Mutations in a minibinder directed at a Flavobacteriaceae GIY-YIG domain protein

Target, a protein from Flavobacteriaceae containing a GIY-YIG catalytic domain: MQEIDSNSLIKHFEELQEVCDLWNPLKNKISYKIFTNRDGTLEGIGHSTAIKKIANKIFDYNKKKPVTINEDFAGLYLFSKDSKPFYCGISRNVIKRILDHQKGSTKSMATLAHRIAKNKNSDTSEHKYLEAFNGERAKLLDCEISLIKFYDPDYEAYKNDKMTQHKEEIMLYLFEVFVSVHYNTEHNSFRTH

Starting binder, 63 residues: MRKTREEIDKEAEEEYDKGMATAKSPEERYRRKAVILVRYRVALLRRDGKDELADLLNELLVP

Co-folded model of the target and the binder:
Amino acid sequence: MQEIDSNSLIKHFEELQEVCDLWNPLKNKISYKIFTNRDGTLEGIGHSTAIKKIANKIFDYNKKKPVTINEDFAGLYLFSKDSKPFYCGISRNVIKRILDHQKGSTKSMATLAHRIAKNKNSDTSEHKYLEAFNGERAKLLDCEISLIKFYDPDYEAYKNDKMTQHKEEIMLYLFEVFVSVHYNTEHNSFRTH
Amino acid sequence: MRKTREEIDKEAEEEYDKGMATAKSPEERYRRKAVILVRYRVALLRRDGKDELADLLNELLVP
Repeated sequence: MQEIDSNSLIKHFEELQEVCDLWNPLKNKISYKIFTNRDGTLEGIGHSTAIKKIANKIFDYNKKKPVTINEDFAGLYLFSKDSKPFYCGISRNVIKRILDHQKGSTKSMATLAHRIAKNKNSDTSEHKYLEAFNGERAKLLDCEISLIKFYDPDYEAYKNDKMTQHKEEIMLYLFEVFVSVHYNTEHNSFRTH
Repeated sequence: MRKTREEIDKEAEEEYDKGMATAKSPEERYRRKAVILVRYRVALLRRDGKDELADLLNELLVP
């Protein structure tokens, strides 16, 4: 029996489960290396090039099917290794966010690598931290990533209908929660050590 | 005063660790995880001044 104060949440999760099954992120995934200029390097590609490379690899939440994109989008990304999900996140510009995870020289631009490096290395040595941080970024290149689009980031289309805009944003937040719970990802944004 | 990101993260981590440690079934663990993560997102939205979105999301936790 679900808690009475979570009945609406669990009802939404049934809908999200249906879409997640169609998306099938454990099968519908790409190698993170697609975002590099050369195999095994941290040197990435430009935003427009990345969009073109993955243009036909995007599942659309609302249409419940694959679509071809010509620009970045708001949605969710799921990292897996050996078909085991371990991290998800959301962004208004998912492709840019994925590139930031690889290219960033600071913790704010490469959040996943920073969190992993901080969890493994709590000492105060900046040199050892930076070595671990760059090492974890390189390991992400051996991962798979699954992508799902929720909406275009251009809110001008919602100027006269704020409730529809809020609904799409809420559904993306709920989907992040659902995916995190469903796949029991361990590198969520609020874990600190 | 509004909470900092660090305070919100720490509170969520503490609630999560306690919720996972004291859950007595996989179903209870699932529900607690879901509620805690929604509450976390609500807190982040309020910190960012997005109270209308926070209210809408929080309604899913109210009977």

The site was largely helical and nonpolar, with charged and polar edges. The binder's first helix lay against target Phe190, in a loop near the C terminus. Its second helix crossed target Leu9, Phe13, Tyr173, Val177 and Val181, and its third met His12, His166, Glu169, Ile170 and Leu174. All structures and effects on binding were computed, and none was measured. Each trial mutated the binder and was compared with the parent, the best design up to that point.

Trial 1. Following Ala34Asp, the complex showed greatly impaired predicted binding. This second-helix position touched target Phe13 both before and after, so the likely cost was a carboxylate confined against a nonpolar surface. Binder Tyr30 also lost Phe13, and hydrogen bonds from binder Lys33 to target Asn184 and binder Glu52 to target His166 disappeared.

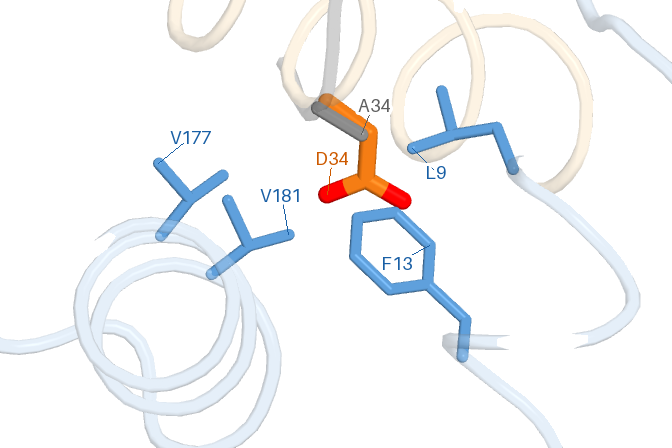
Ala34Asp with target Leu9, Phe13, Val177 and Val181, showing the old side chain in gray, the new one in orange and target residues in blue. Throughout, dashed lines are the polar contacts of just the one model drawn; a bond that most other predictions lack is treated as absent in the text.

Trial 2. Were the binder to take on Ile36Val, the model indicated, binding would be essentially unchanged. The isoleucine, in the second helix, had no consistent target contact, whereas the valine rested against target Phe190. This conservative shortening brought no evident benefit, and the parent was kept.

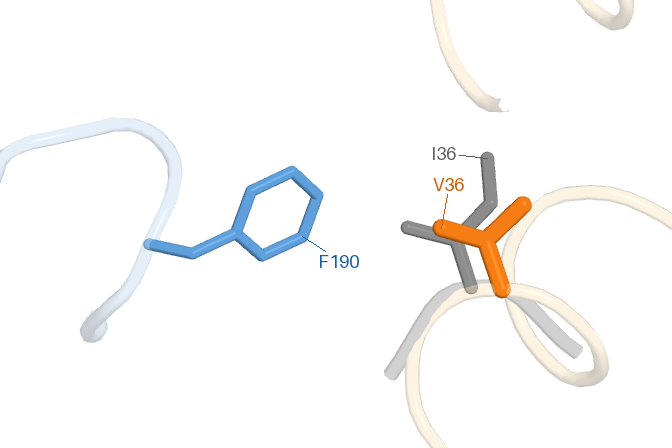
Ile36Val with target Phe190.

Trial 3. With Val35Asn in place, the binder fell far below the parent in predicted binding. The second-helix valine had only grazed target Ser6 and Leu9, and the asparagine grazed Leu9. The distant bond between binder Glu52 and target His166 was lost. These small changes did not explain the result, although a polar side chain that favors helices poorly may have disturbed the binder's own packing.

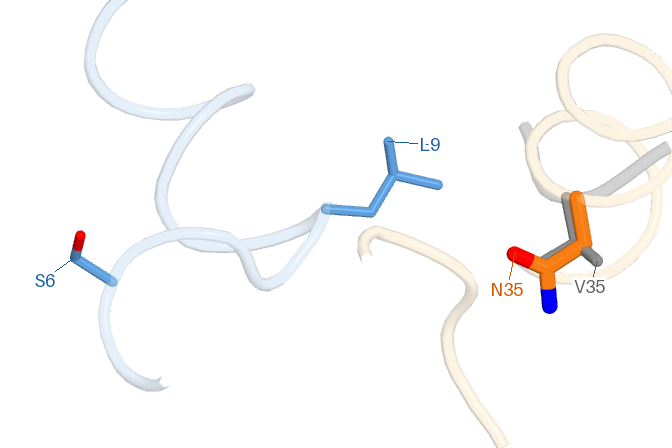
Val35Asn with target Ser6 and Leu9.

Trial 4. The variant combining Tyr16Asp, Glu52Tyr and Pro63Asn was predicted to bind about as strongly as the parent, which was retained. In the first helix, position 16 gave up its packing on target Phe190. In the third, Tyr52 lay against target His166 without the glutamate's hydrogen bond, while the terminal Asn63 brushed target Asp5 through Ser8. The lost interactions were either dispensable or offset by other changes.

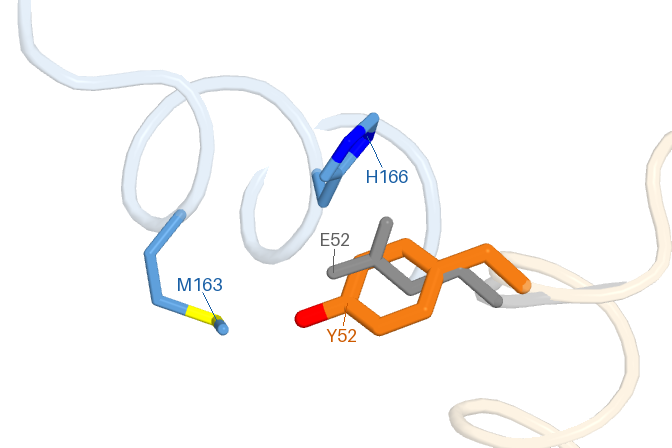
Glu52Tyr with target Met163 and His166.

Trial 5. The Leu53Ala variant probably bound less well, according to the prediction. The third-helix leucine had covered target His166, Glu169 and Ile170, and alanine no longer reached Glu169. A new salt bridge from binder Lys50 to that glutamate apparently could not replace the missing nonpolar bulk.

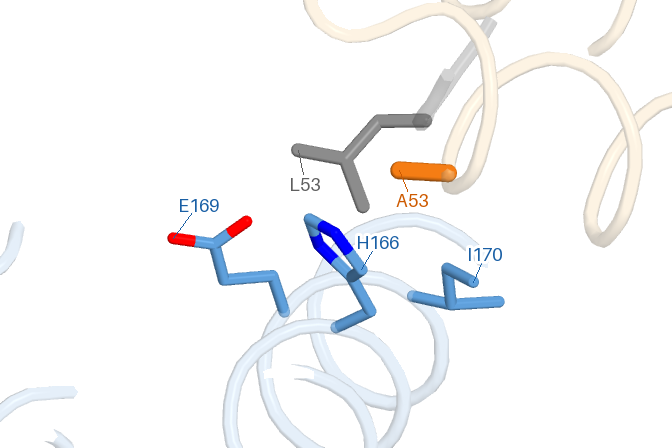
Leu53Ala with target His166, Glu169 and Ile170.

Trial 6. Following Glu13Gln, modelled binding was about the same, and the parent stood. The first-helix glutamate had touched target Phe190 and formed a salt bridge with Arg191, while glutamine kept only the Phe190 contact. The ion pair therefore seemed to contribute little, as is common where water competes for charges.

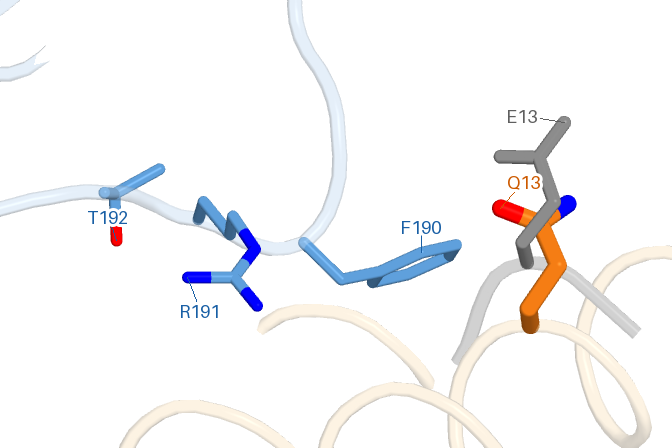
Glu13Gln with target Phe190, Arg191 and Thr192.

Trial 7. Introducing Leu37Ala resulted in a predicted loss of binding. Both residues contacted target Val177 and Phe190 from the second helix, but a methyl group presumably filled the space between them less completely. Binder Glu13 also lost its hold on Phe190.

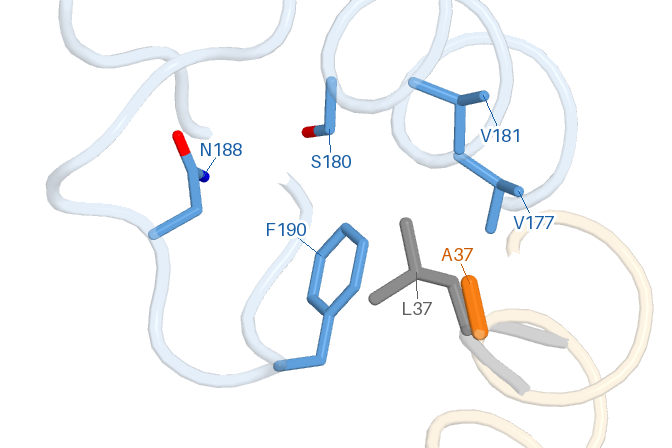
Leu37Ala with target Val177, Ser180, Val181, Asn188 and Phe190.

Trial 8. With Tyr16Arg, Tyr40Thr and Leu53Met in place, the binder was expected to underperform the parent. Both tyrosines had lain against target Phe190, but Arg16 made no lasting contact and Thr40, in the second helix, scarcely reached it. Met53 exchanged target Ile170 for Tyr173. Stripping aromatic cover from Phe190 was a plausible cause, though no mutation could be singled out.

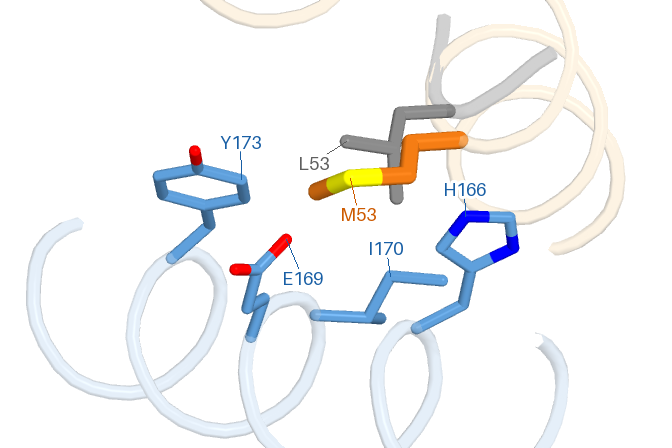
Leu53Met with target His166, Glu169, Ile170 and Tyr173.

Trial 9. The variant carrying Asp9Glu, Leu45Thr and Leu61Ser bound less strongly than the parent in the model. Position 9, in the first helix, loosened from target Phe190, and position 45, in the second, from Tyr173. Ser61, in the third, gained contact with target Ile4 and a backbone hydrogen bond to Asp5, but binder Leu57 and Leu60 lost target Ile170 and Leu174, respectively. The diminished nonpolar packing may have outweighed the gains.

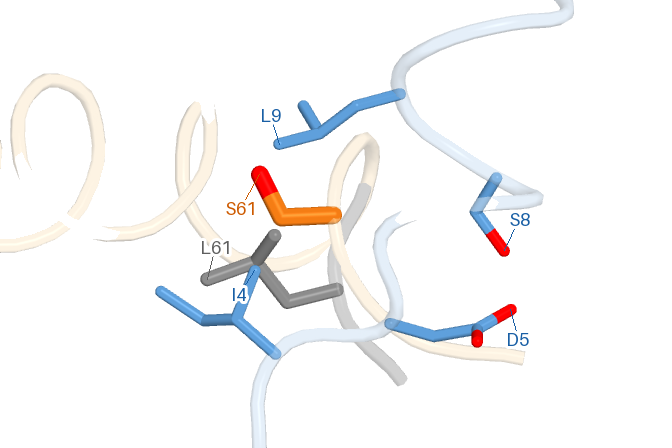
Leu61Ser with target Ile4, Asp5, Ser8 and Leu9.

Trial 10. The Ala12Pro, Leu53Tyr and Pro63Tyr variant was computed to bind worse. Pro12 still touched target Phe190, Tyr53 kept the leucine's partners and added a hydrogen bond to target Glu169, and Tyr63 lightly met target Asp5. The contacts offered no explanation. Proline may have strained the first helix, but its effect was not isolated.

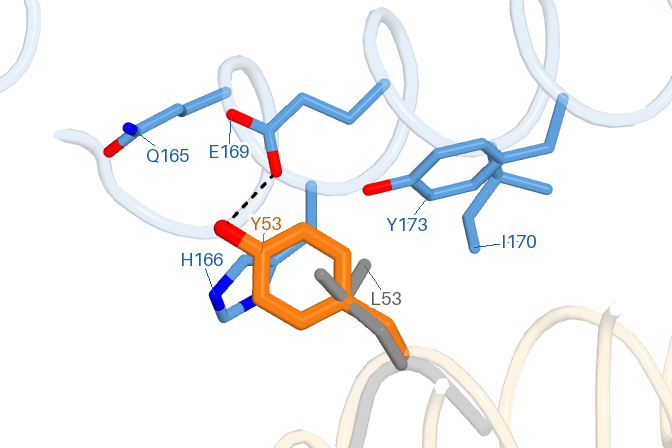
Leu53Tyr with target Gln165, His166, Glu169, Ile170 and Tyr173.

Trial 11. Following Val62Tyr, the complex showed improved predicted binding, and this variant became the parent. The valine, in the C-terminal tail, had made no stable contact. Tyrosine lay along target Gln2, Glu3 and Ile4 and formed a backbone hydrogen bond with Ser8. Binder Arg31 also settled against target Ser6, and binder Val35 against Ile4 and Ser6. The large ring appeared to extend the interface over the target's N terminus.

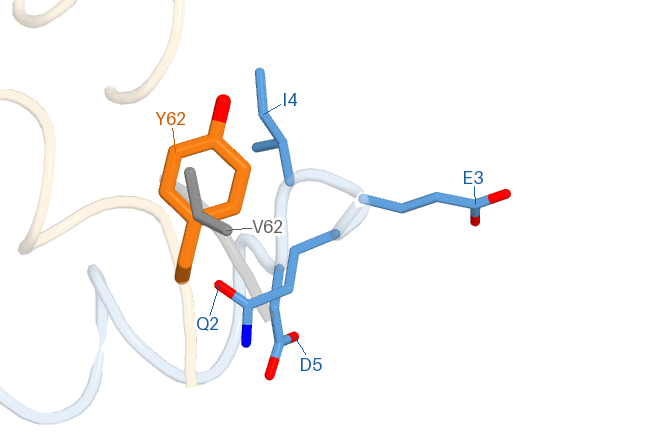
Val62Tyr with target Gln2, Glu3, Ile4 and Asp5.

Trial 12. Were the new parent to take on Arg41Lys, Glu52Ala and Tyr62Arg, the predicted result would be a large loss of binding. Lys41, in the second helix, preserved the salt bridge to target Glu176 but packed on Val177 in place of Tyr173. Ala52 hardly touched target His166, and Arg62 abandoned the tyrosine's contacts, only skimming target Asp5. Removing that tyrosine probably contributed, but the other mutations could have shared the cost.

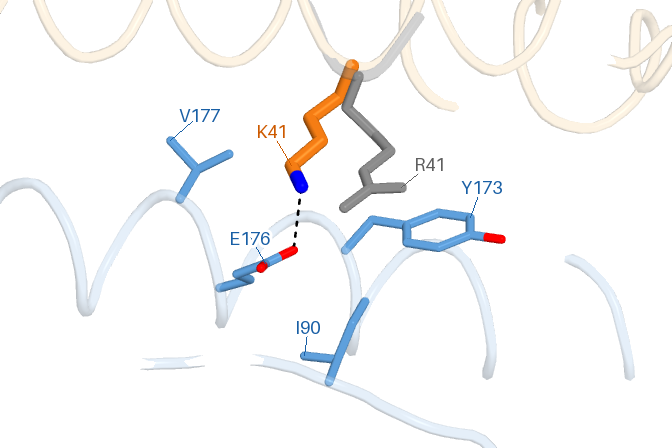
Arg41Lys with target Ile90, Tyr173, Glu176 and Val177.

Trial 13. With Val35Ile, Leu45Val and Leu56Met in place, the binder roughly matched the parent in predicted binding and was not carried forward. Ile35 retained target Ile4 and Ser6, and Val45 retained Tyr173. Met56, in the third helix, added target Met163 to His166 and Ile170. These positions seemed to tolerate exchanges that preserved their nonpolar character.

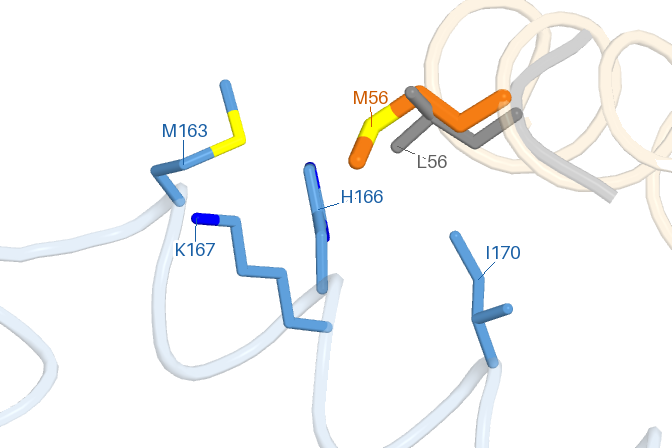
Leu56Met with target Met163, His166, Lys167 and Ile170.

Trial 14. The variant with Glu13Gln, Tyr40His and Leu60Phe was predicted to bind more strongly than the parent and replaced it. Gln13 stayed on target Phe190, and His40 kept a ring there while also reaching Ser189. Phe60, in the third helix, added target Ile170 to the leucine's partners, His12 and Leu174. Glu13Gln alone had been neutral in an earlier parent, which pointed toward closer packing by the new rings without distinguishing between them. The gain came despite losing the hydrogen bond from binder Glu52 to target His166 and a salt bridge from binder Asp17 to target Arg191.

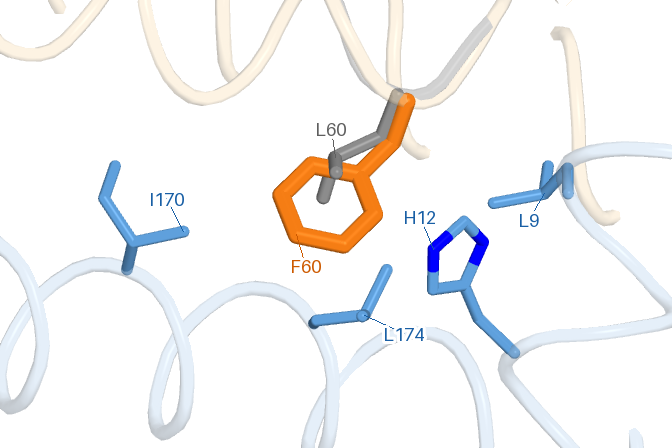
Leu60Phe with target Leu9, His12, Ile170 and Leu174.

Trial 15. The Leu37Trp variant bound far worse in the prediction. Tryptophan kept target Val177 and Phe190 and added Val181, so lost contacts were not the explanation. Since alanine had also been unfavorable, the space seemed suited to an intermediate size, with the rigid indole probably crowding it.

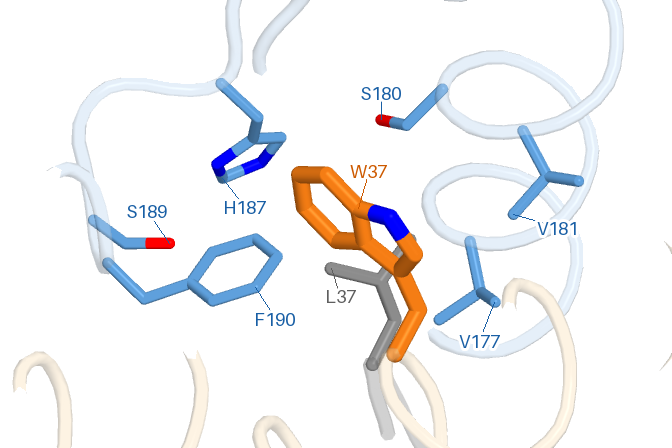
Leu37Trp with target Val177, Ser180, Val181, His187, Ser189 and Phe190.

The best design was that of trial 14, carrying Glu13Gln, Tyr40His, Leu60Phe and Val62Tyr. Its interface was modelled with confidence, and its predicted binding was far better than that of the starting binder.

Final binder: MRKTREEIDKEAQEEYDKGMATAKSPEERYRRKAVILVRHRVALLRRDGKDELADLLNEFLYP

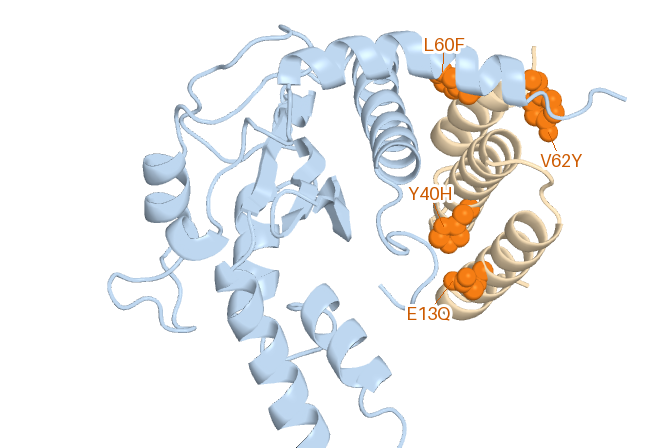
The final complex, with the target in pale blue, the binder in pale orange and side chains that differ from the start as orange spheres.

Overall, the predictions favored well-fitted nonpolar packing on this target. The binder's second helix did best with alanine at 34 against target Phe13, leucine at 37 between Val177 and Phe190, and valine or isoleucine at 35. In the third helix, leucine was preferred at 53, over target His166, Glu169 and Ile170. Tyrosine at 62, along the target's N terminus, gave the only gain traceable to a single mutation. Phenylalanine at 60, near target Ile170 and Leu174, and histidine at 40, beside Phe190, were supported only in combination. Arg41, paired with target Glu176, was retained but never tested alone, while the polar links to target Arg191 and His166 appeared expendable. The predictions argued against a negative charge at 34, a polar amide at 35, shortening Leu53, and either a very small or a very bulky residue at 37.